Q: The target is a cupin domain-containing protein from Actinomycetes, possibly just one domain of it.

Target sequence: MTLHVHLQTARTVGTAAATMRTLASPSSEPTMPFAVWRTELPAGSRGPEHTIDVDQFVVVVEGVIDVTVERSTYVVRSGDGLKLPAGASRTVSASGPAAAATLTVGQPGARASVGDADPVLVPWTA

Starting nanobody, numbered sequentially like the target: QVQLQESGGGLVQAGGSLRLSCAASGQTSKIYSMGWFRQAPGKEREFVALIIPPFDATYYADSVQGRFTISRDNAETTVYLQMNSLKPEDTAVYYCAATTTPRFIGYGDPSYWGQGTQVTVSS

This is the structural model for those sequences.
Amino acid sequence: MTLHVHLQTARTVGTAAATMRTLASPSSEPTMPFAVWRTELPAGSRGPEHTIDVDQFVVVVEGVIDVTVERSTYVVRSGDGLKLPAGASRTVSASGPAAAATLTVGQPGARASVGDADPVLVPWTA
Amino acid sequence: QVQLQESGGGLVQAGGSLRLSCAASGQTSKIYSMGWFRQAPGKEREFVALIIPPFDATYYADSVQGRFTISRDNAETTVYLQMNSLKPEDTAVYYCAATTTPRFIGYGDPSYWGQGTQVTVSS
Repeated sequence: MTLHVHLQTARTVGTAAATMRTLASPSSEPTMPFAVWRTELPAGSRGPEHTIDVDQFVVVVEGVIDVTVERSTYVVRSGDGLKLPAGASRTVSASGPAAAATLTVGQPGARASVGDADPVLVPWTA
Repeated sequence: QVQLQESGGGLVQAGGSLRLSCAASGQTSKIYSMGWFRQAPGKEREFVALIIPPFDATYYADSVQGRFTISRDNAETTVYLQMNSLKPEDTAVYYCAATTTPRFIGYGDPSYWGQGTQVTVSS
């Protein structure tokens, strides 16, 4: 079945650091084999350090993000992508003067962990 | 068991603000998410907002987006609903709710409910 998802009506979940708008997930199409969402990061935002239990691939569509993976920091510019390996600790920031936006694809139903806390279902991937 | 106790309801003029609180007690370590639902006279209970720790991921019904903010106190299992720019259509009994299963919106009813607190928005 063909689905056209409009960004302005996409399911939207926010955190202190970012807004996530889901373009594809099992919540809208139960047999969808992947989740795709847009993340909007205000200028100066810094997300929490966390892990994700599945691989994810991030493409920057506007602005610049800084991604720290384990002990390495990557500056990812508009048009570029970064693979985030399952289990690797990461922190995502938009530390420049402008907001940033990304598109991420990954397996649905991702779980995130902060420190030693139990994994939590990431709502924008479900 | 988990018990939920709401407070902060009342009467307010349109355009005004109210802040609701919900304190959870009992077996709170099993709570996955907390949120708010509301029920206007003669209508079915409807979703308002939820928050999922530890990232405090939030989700809002379209009708309250931009006007209501859900938050929580990390030191205590207490959630808040800040309601700004209130409209007569927001008049309802507001219920705190808690879910113990890791489900997203559209699955299962919340496992625990508060008694409700009345919010009345006058013209």

A: Every structure and binding outcome here is computed, and nothing has been measured.

Q: Is the nanobody variant Y32R+F104D predicted to be affinity-enhancing, affinity-reducing or neutral?

A: Strongly affinity-reducing. In the starting nanobody, Y32 in CDR1 rests against target V120 and L121 and hydrogen-bonds to the L121 backbone, while F104 in CDR3 meets target R11 and P123. The variant has no reliable placement. Charges may suit these largely nonpolar contacts poorly, but either substitution could be responsible.

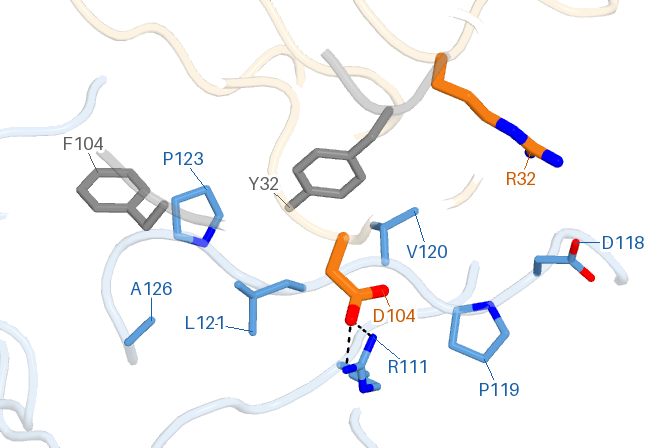
Y32R+F104D near target V120, L121 and P123, with old side chains gray, new ones orange and target residues blue. Dashes in these pictures mark polar contacts in a single prediction; the text counts only contacts that most of the models share.

Q: Does D56T increase predicted binding, decrease it or leave it unchanged?

A: It decreases it sharply, leaving the binding position uncertain. D56 in CDR2 only grazes target G14 and T15, so its contacts don't explain the result.

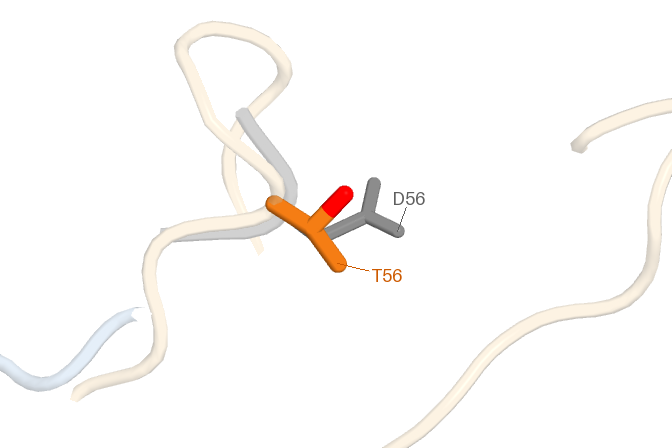
D56T, with no target residue near enough to draw.

Q: How would you characterise the modelled outcome of Y32F+Y59L?

A: Severely impaired binding, with no dependable pose. Y32F removes the hydroxyl that probably bonds to target L121. Y59L, in CDR2, replaces a ring lying along target R11, T12 and V13 with a smaller, branched group. Either loss could matter.

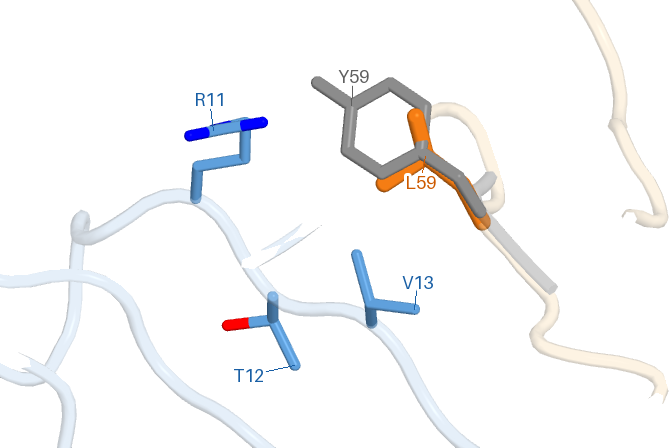
Y59L beside target R11, T12 and V13.

Q: Would I52A+P102Y be expected to tighten or loosen the grip?

A: Loosen it, and the placement becomes doubtful. I52 in CDR2 leans on target P123, which alanine may be too short to reach. P102 in CDR3 just brushes target R111 and L121, but replacing proline could alter the loop's shape. The two effects can't be separated.

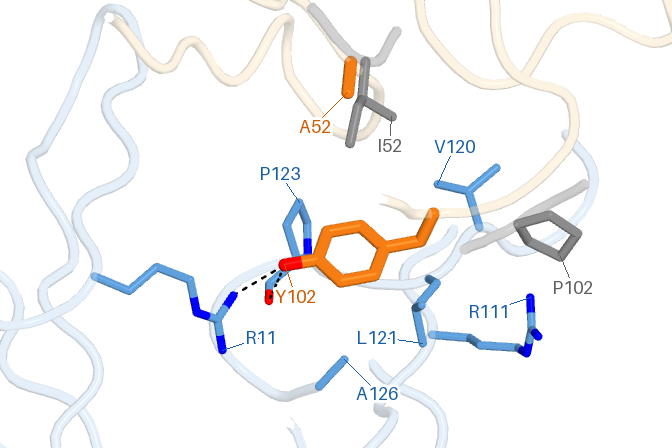
I52A+P102Y near target R111, L121 and P123.

Q: Does F104L alone do anything to predicted binding?

A: Yes, it weakens it, again without a trustworthy pose. Leucine keeps the hydrophobic character, so the flat ring may be what suits target R11 and P123 in this design.

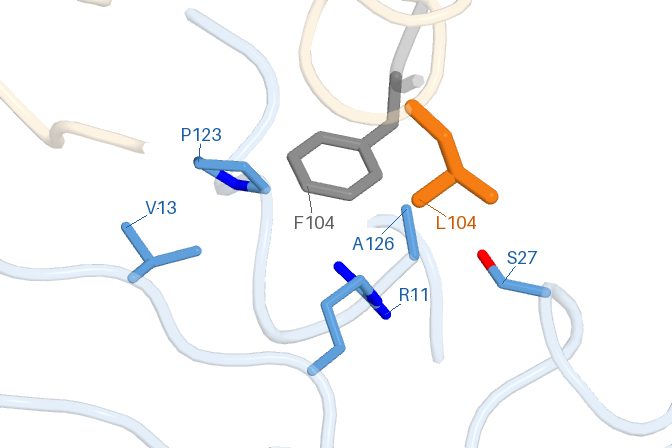
F104L near target R11 and P123.

Q: Is P54L a predicted gain, a loss or neutral?

A: A gain, and it becomes the current lead. P54 in CDR2 touches only target V120, whereas leucine also reaches A112 and V122. The neighbouring nanobody residue F55 adds contacts with target T15 and W124. The longer side chain probably fills this hydrophobic patch better.

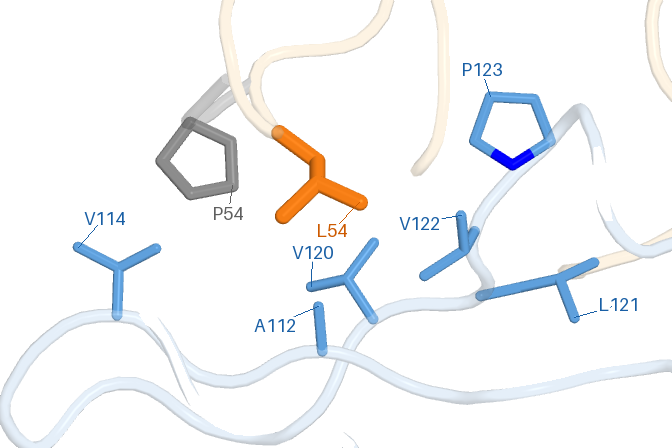
P54L among target A112, V120 and V122.

Q: On that lead, how would you classify the computed affinity of L54G+R103T?

A: Greatly reduced, with no convincing pose. Glycine has no side chain to cover target A112, V120 and V122, and may make the loop floppier. R103 in CDR3 has no consistent target contact, but its replacement could contribute too.

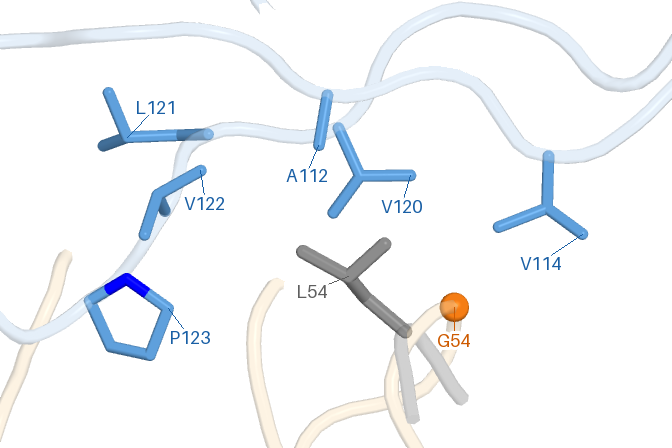
L54G by target A112, V120 and V122.

Q: Is predicted binding increased, decreased or unchanged with L54P+I105G?

A: Greatly decreased. The restored proline touches target V114 and V120 but misses A112 and V122, and nanobody F55 loses target T15. In CDR3, I105 has no stable contact, glycine there merely skims target R11 and S27, and F104 picks up target A126. Undoing P54L probably hurts, though I105G may add to the damage.

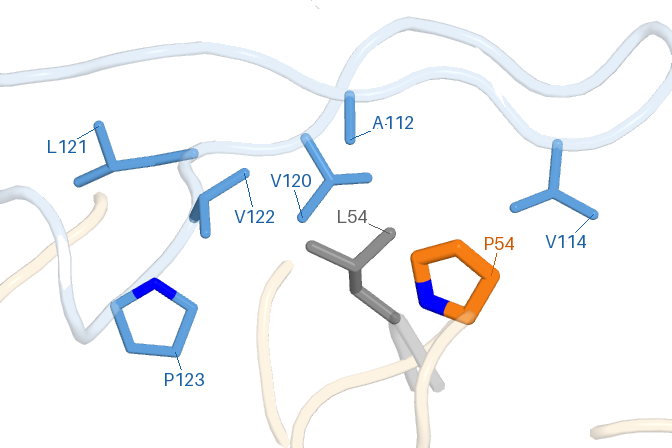
L54P near target A112, V114, V120 and V122.

Q: What binding outcome is predicted for I52Y+T101E?

A: Improved binding, and both substitutions join P54L in the current lead. Tyrosine keeps isoleucine's contact with target P123. T101 in CDR3 makes no lasting contact, but glutamate forms a salt bridge with target R111, lies against L121 and hydrogen-bonds to its backbone. Those additions may explain the gain, although neither substitution is tested alone.

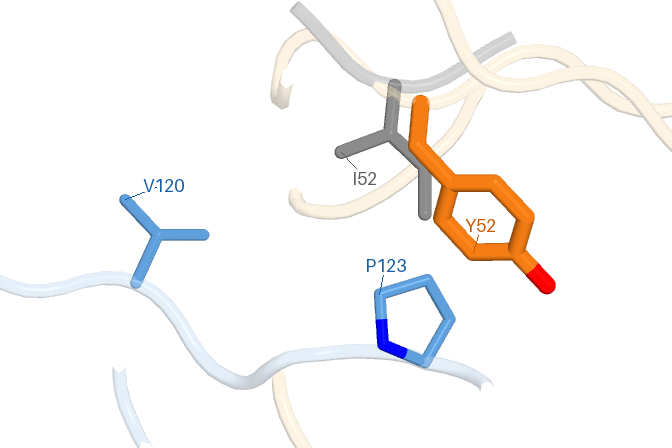
I52Y beside target V120 and P123.

Q: Would F104W tighten or loosen the modelled grip?

A: Neither, likely, so it isn't kept. In the current lead, F104 no longer holds a consistent contact. Tryptophan reaches target R11, V13, S27, P123 and A126, yet that extra coverage brings no clear predicted benefit.

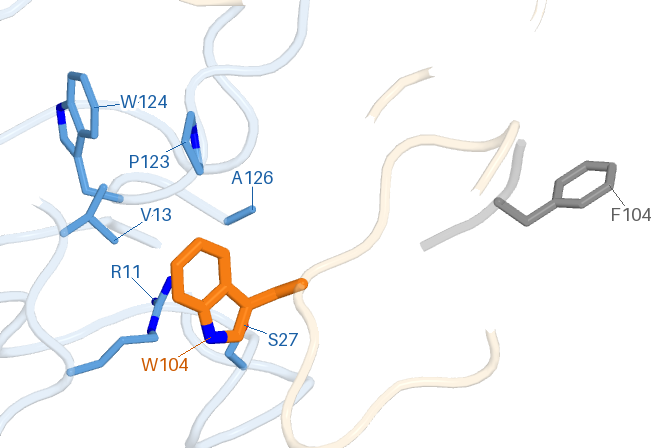
F104W near target R11, V13, S27, P123 and A126, with the previous nanobody overlaid on the new pose.

Q: Does R103T by itself affect predicted binding at all?

A: Yes, it weakens it. Neither arginine nor threonine touches the target consistently, so contacts offer no explanation. An indirect effect on CDR3 is possible.

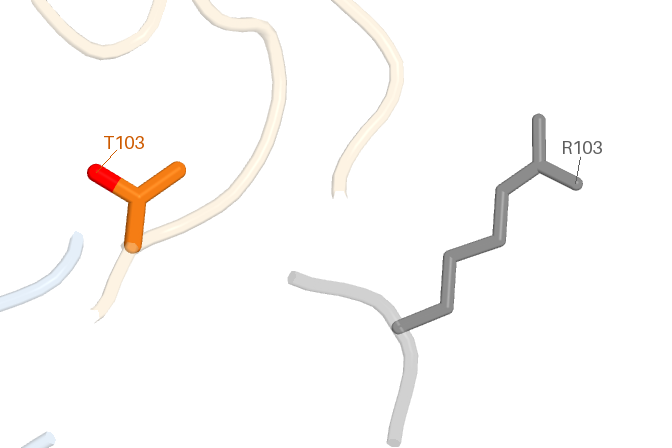
R103T, with the previous nanobody overlaid on the new pose and no target residue close enough to draw.

Q: Would you label I31R a computed gain, a loss or neutral?

A: A gain, and it joins the current lead. I31 in CDR1 has no regular contact, and arginine only brushes target A117 and V120. Nanobody L54 gains target W124 and Y59 gains V13, while Y32 loses both its packing and its hydrogen bond with target L121. The benefit may come from a subtle resettling of the interface.

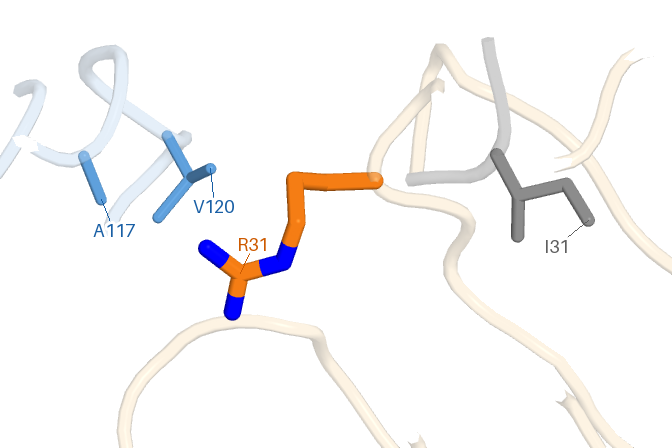
I31R near target A117 and V120, with the previous nanobody overlaid on the new pose.

Q: Is T58H expected to enhance affinity, reduce it or be neutral?

A: Reduce it. T58 in CDR2 makes a backbone-to-backbone hydrogen bond with G14, in a target strand. Histidine keeps it, adds another bond to the G14 backbone and presses against G14 and T15. The added contacts don't account for the decline, though a compact side chain may fit this strand pairing better.

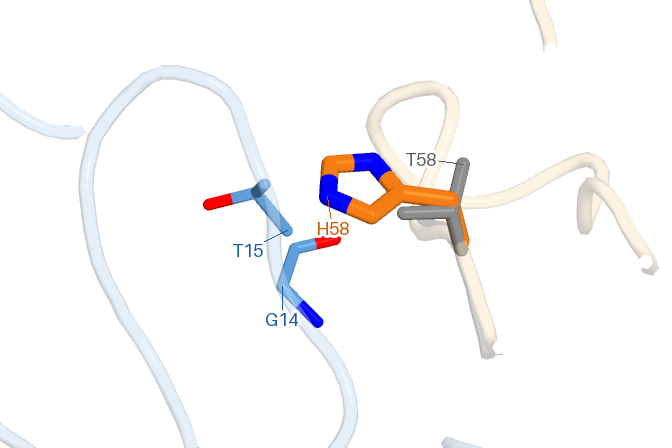
T58H beside target G14 and T15.

Q: What is the predicted effect of Y52W+R103K on binding?

A: It decreases. Tryptophan meets target P123 as tyrosine does, and lysine grazes target L121 where arginine has no stable contact. However, nanobody L54 loses target W124. The larger ring may displace CDR2, but the earlier R103T result makes losing arginine suspect as well.

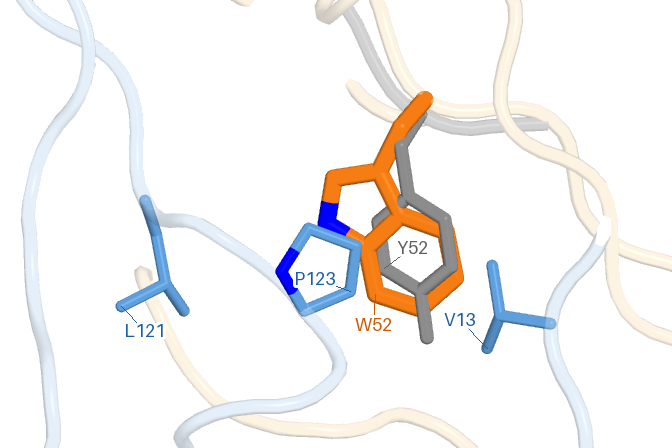
Y52W near target V13, L121 and P123.

Q: How would you characterise L54K+Y59S in the predictions?

A: Heavily impaired binding. Lysine retains only target V120, giving up A112, V122 and W124. Serine swaps tyrosine's packing on target R11 and V13 for a hydrogen bond to the T12 backbone. The nanobody shifts: its F55 leaves target T15, P48 and H50 for A112, while its R103 and Y107 find target A126 and S28. A charge in the hydrophobic patch and the missing ring are both plausible causes.

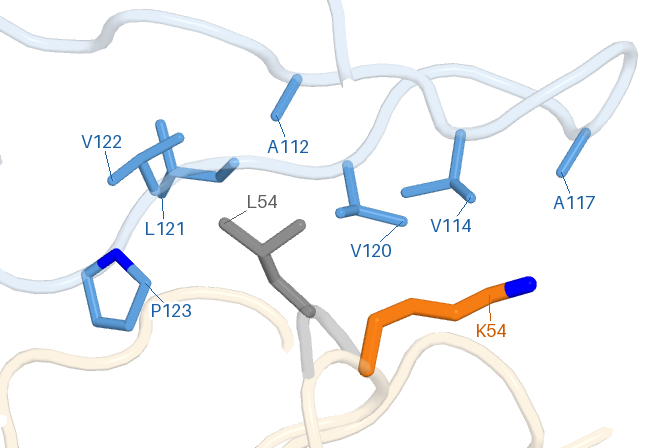
L54K near target A112, V120 and V122.

Q: Which design comes out best overall?

A: The one carrying I31R+I52Y+P54L+T101E. It is predicted to bind far better than the start, with a confidently modelled interface.

Final sequence: QVQLQESGGGLVQAGGSLRLSCAASGQTSKRYSMGWFRQAPGKEREFVALIYPLFDATYYADSVQGRFTISRDNAETTVYLQMNSLKPEDTAVYYCAATTEPRFIGYGDPSYWGQGTQVTVSS

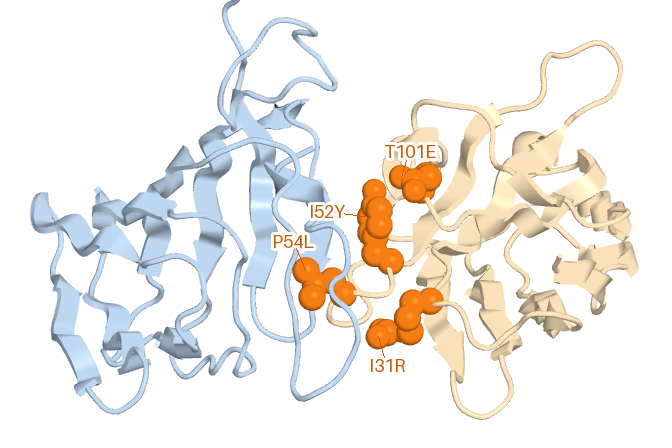
The final complex, with the target pale blue, the nanobody pale orange and side chains that differ from the start as orange spheres.

Q: What does this target want from a binder?

A: The predictions favor an interface carried mainly by CDR2. Position 54 suits a sizeable hydrophobic side chain, with leucine covering target A112, V120, V122 and W124. Beside it, P53 meets target V120, and the F55 ring spans target T15, P48, H50, V114 and W124. Tyrosines at 52 and 59 cover target P123 and R11/V13 respectively, while compact T58 pairs backbones with target G14. From CDR3, P102 and Y107 add contacts with target L121 and S27.

The predictions also favor keeping nanobody R31, D56 and R103, despite little direct contact. E101 arrives together with Y52, and its salt bridge is not among the final design's contacts, so its role is less certain. They argue against histidine at 58 and, more tentatively because the substitutions come in pairs, against glycine or lysine at 54 and losing the ring at 59. Extra contacts alone do not ensure better predicted binding.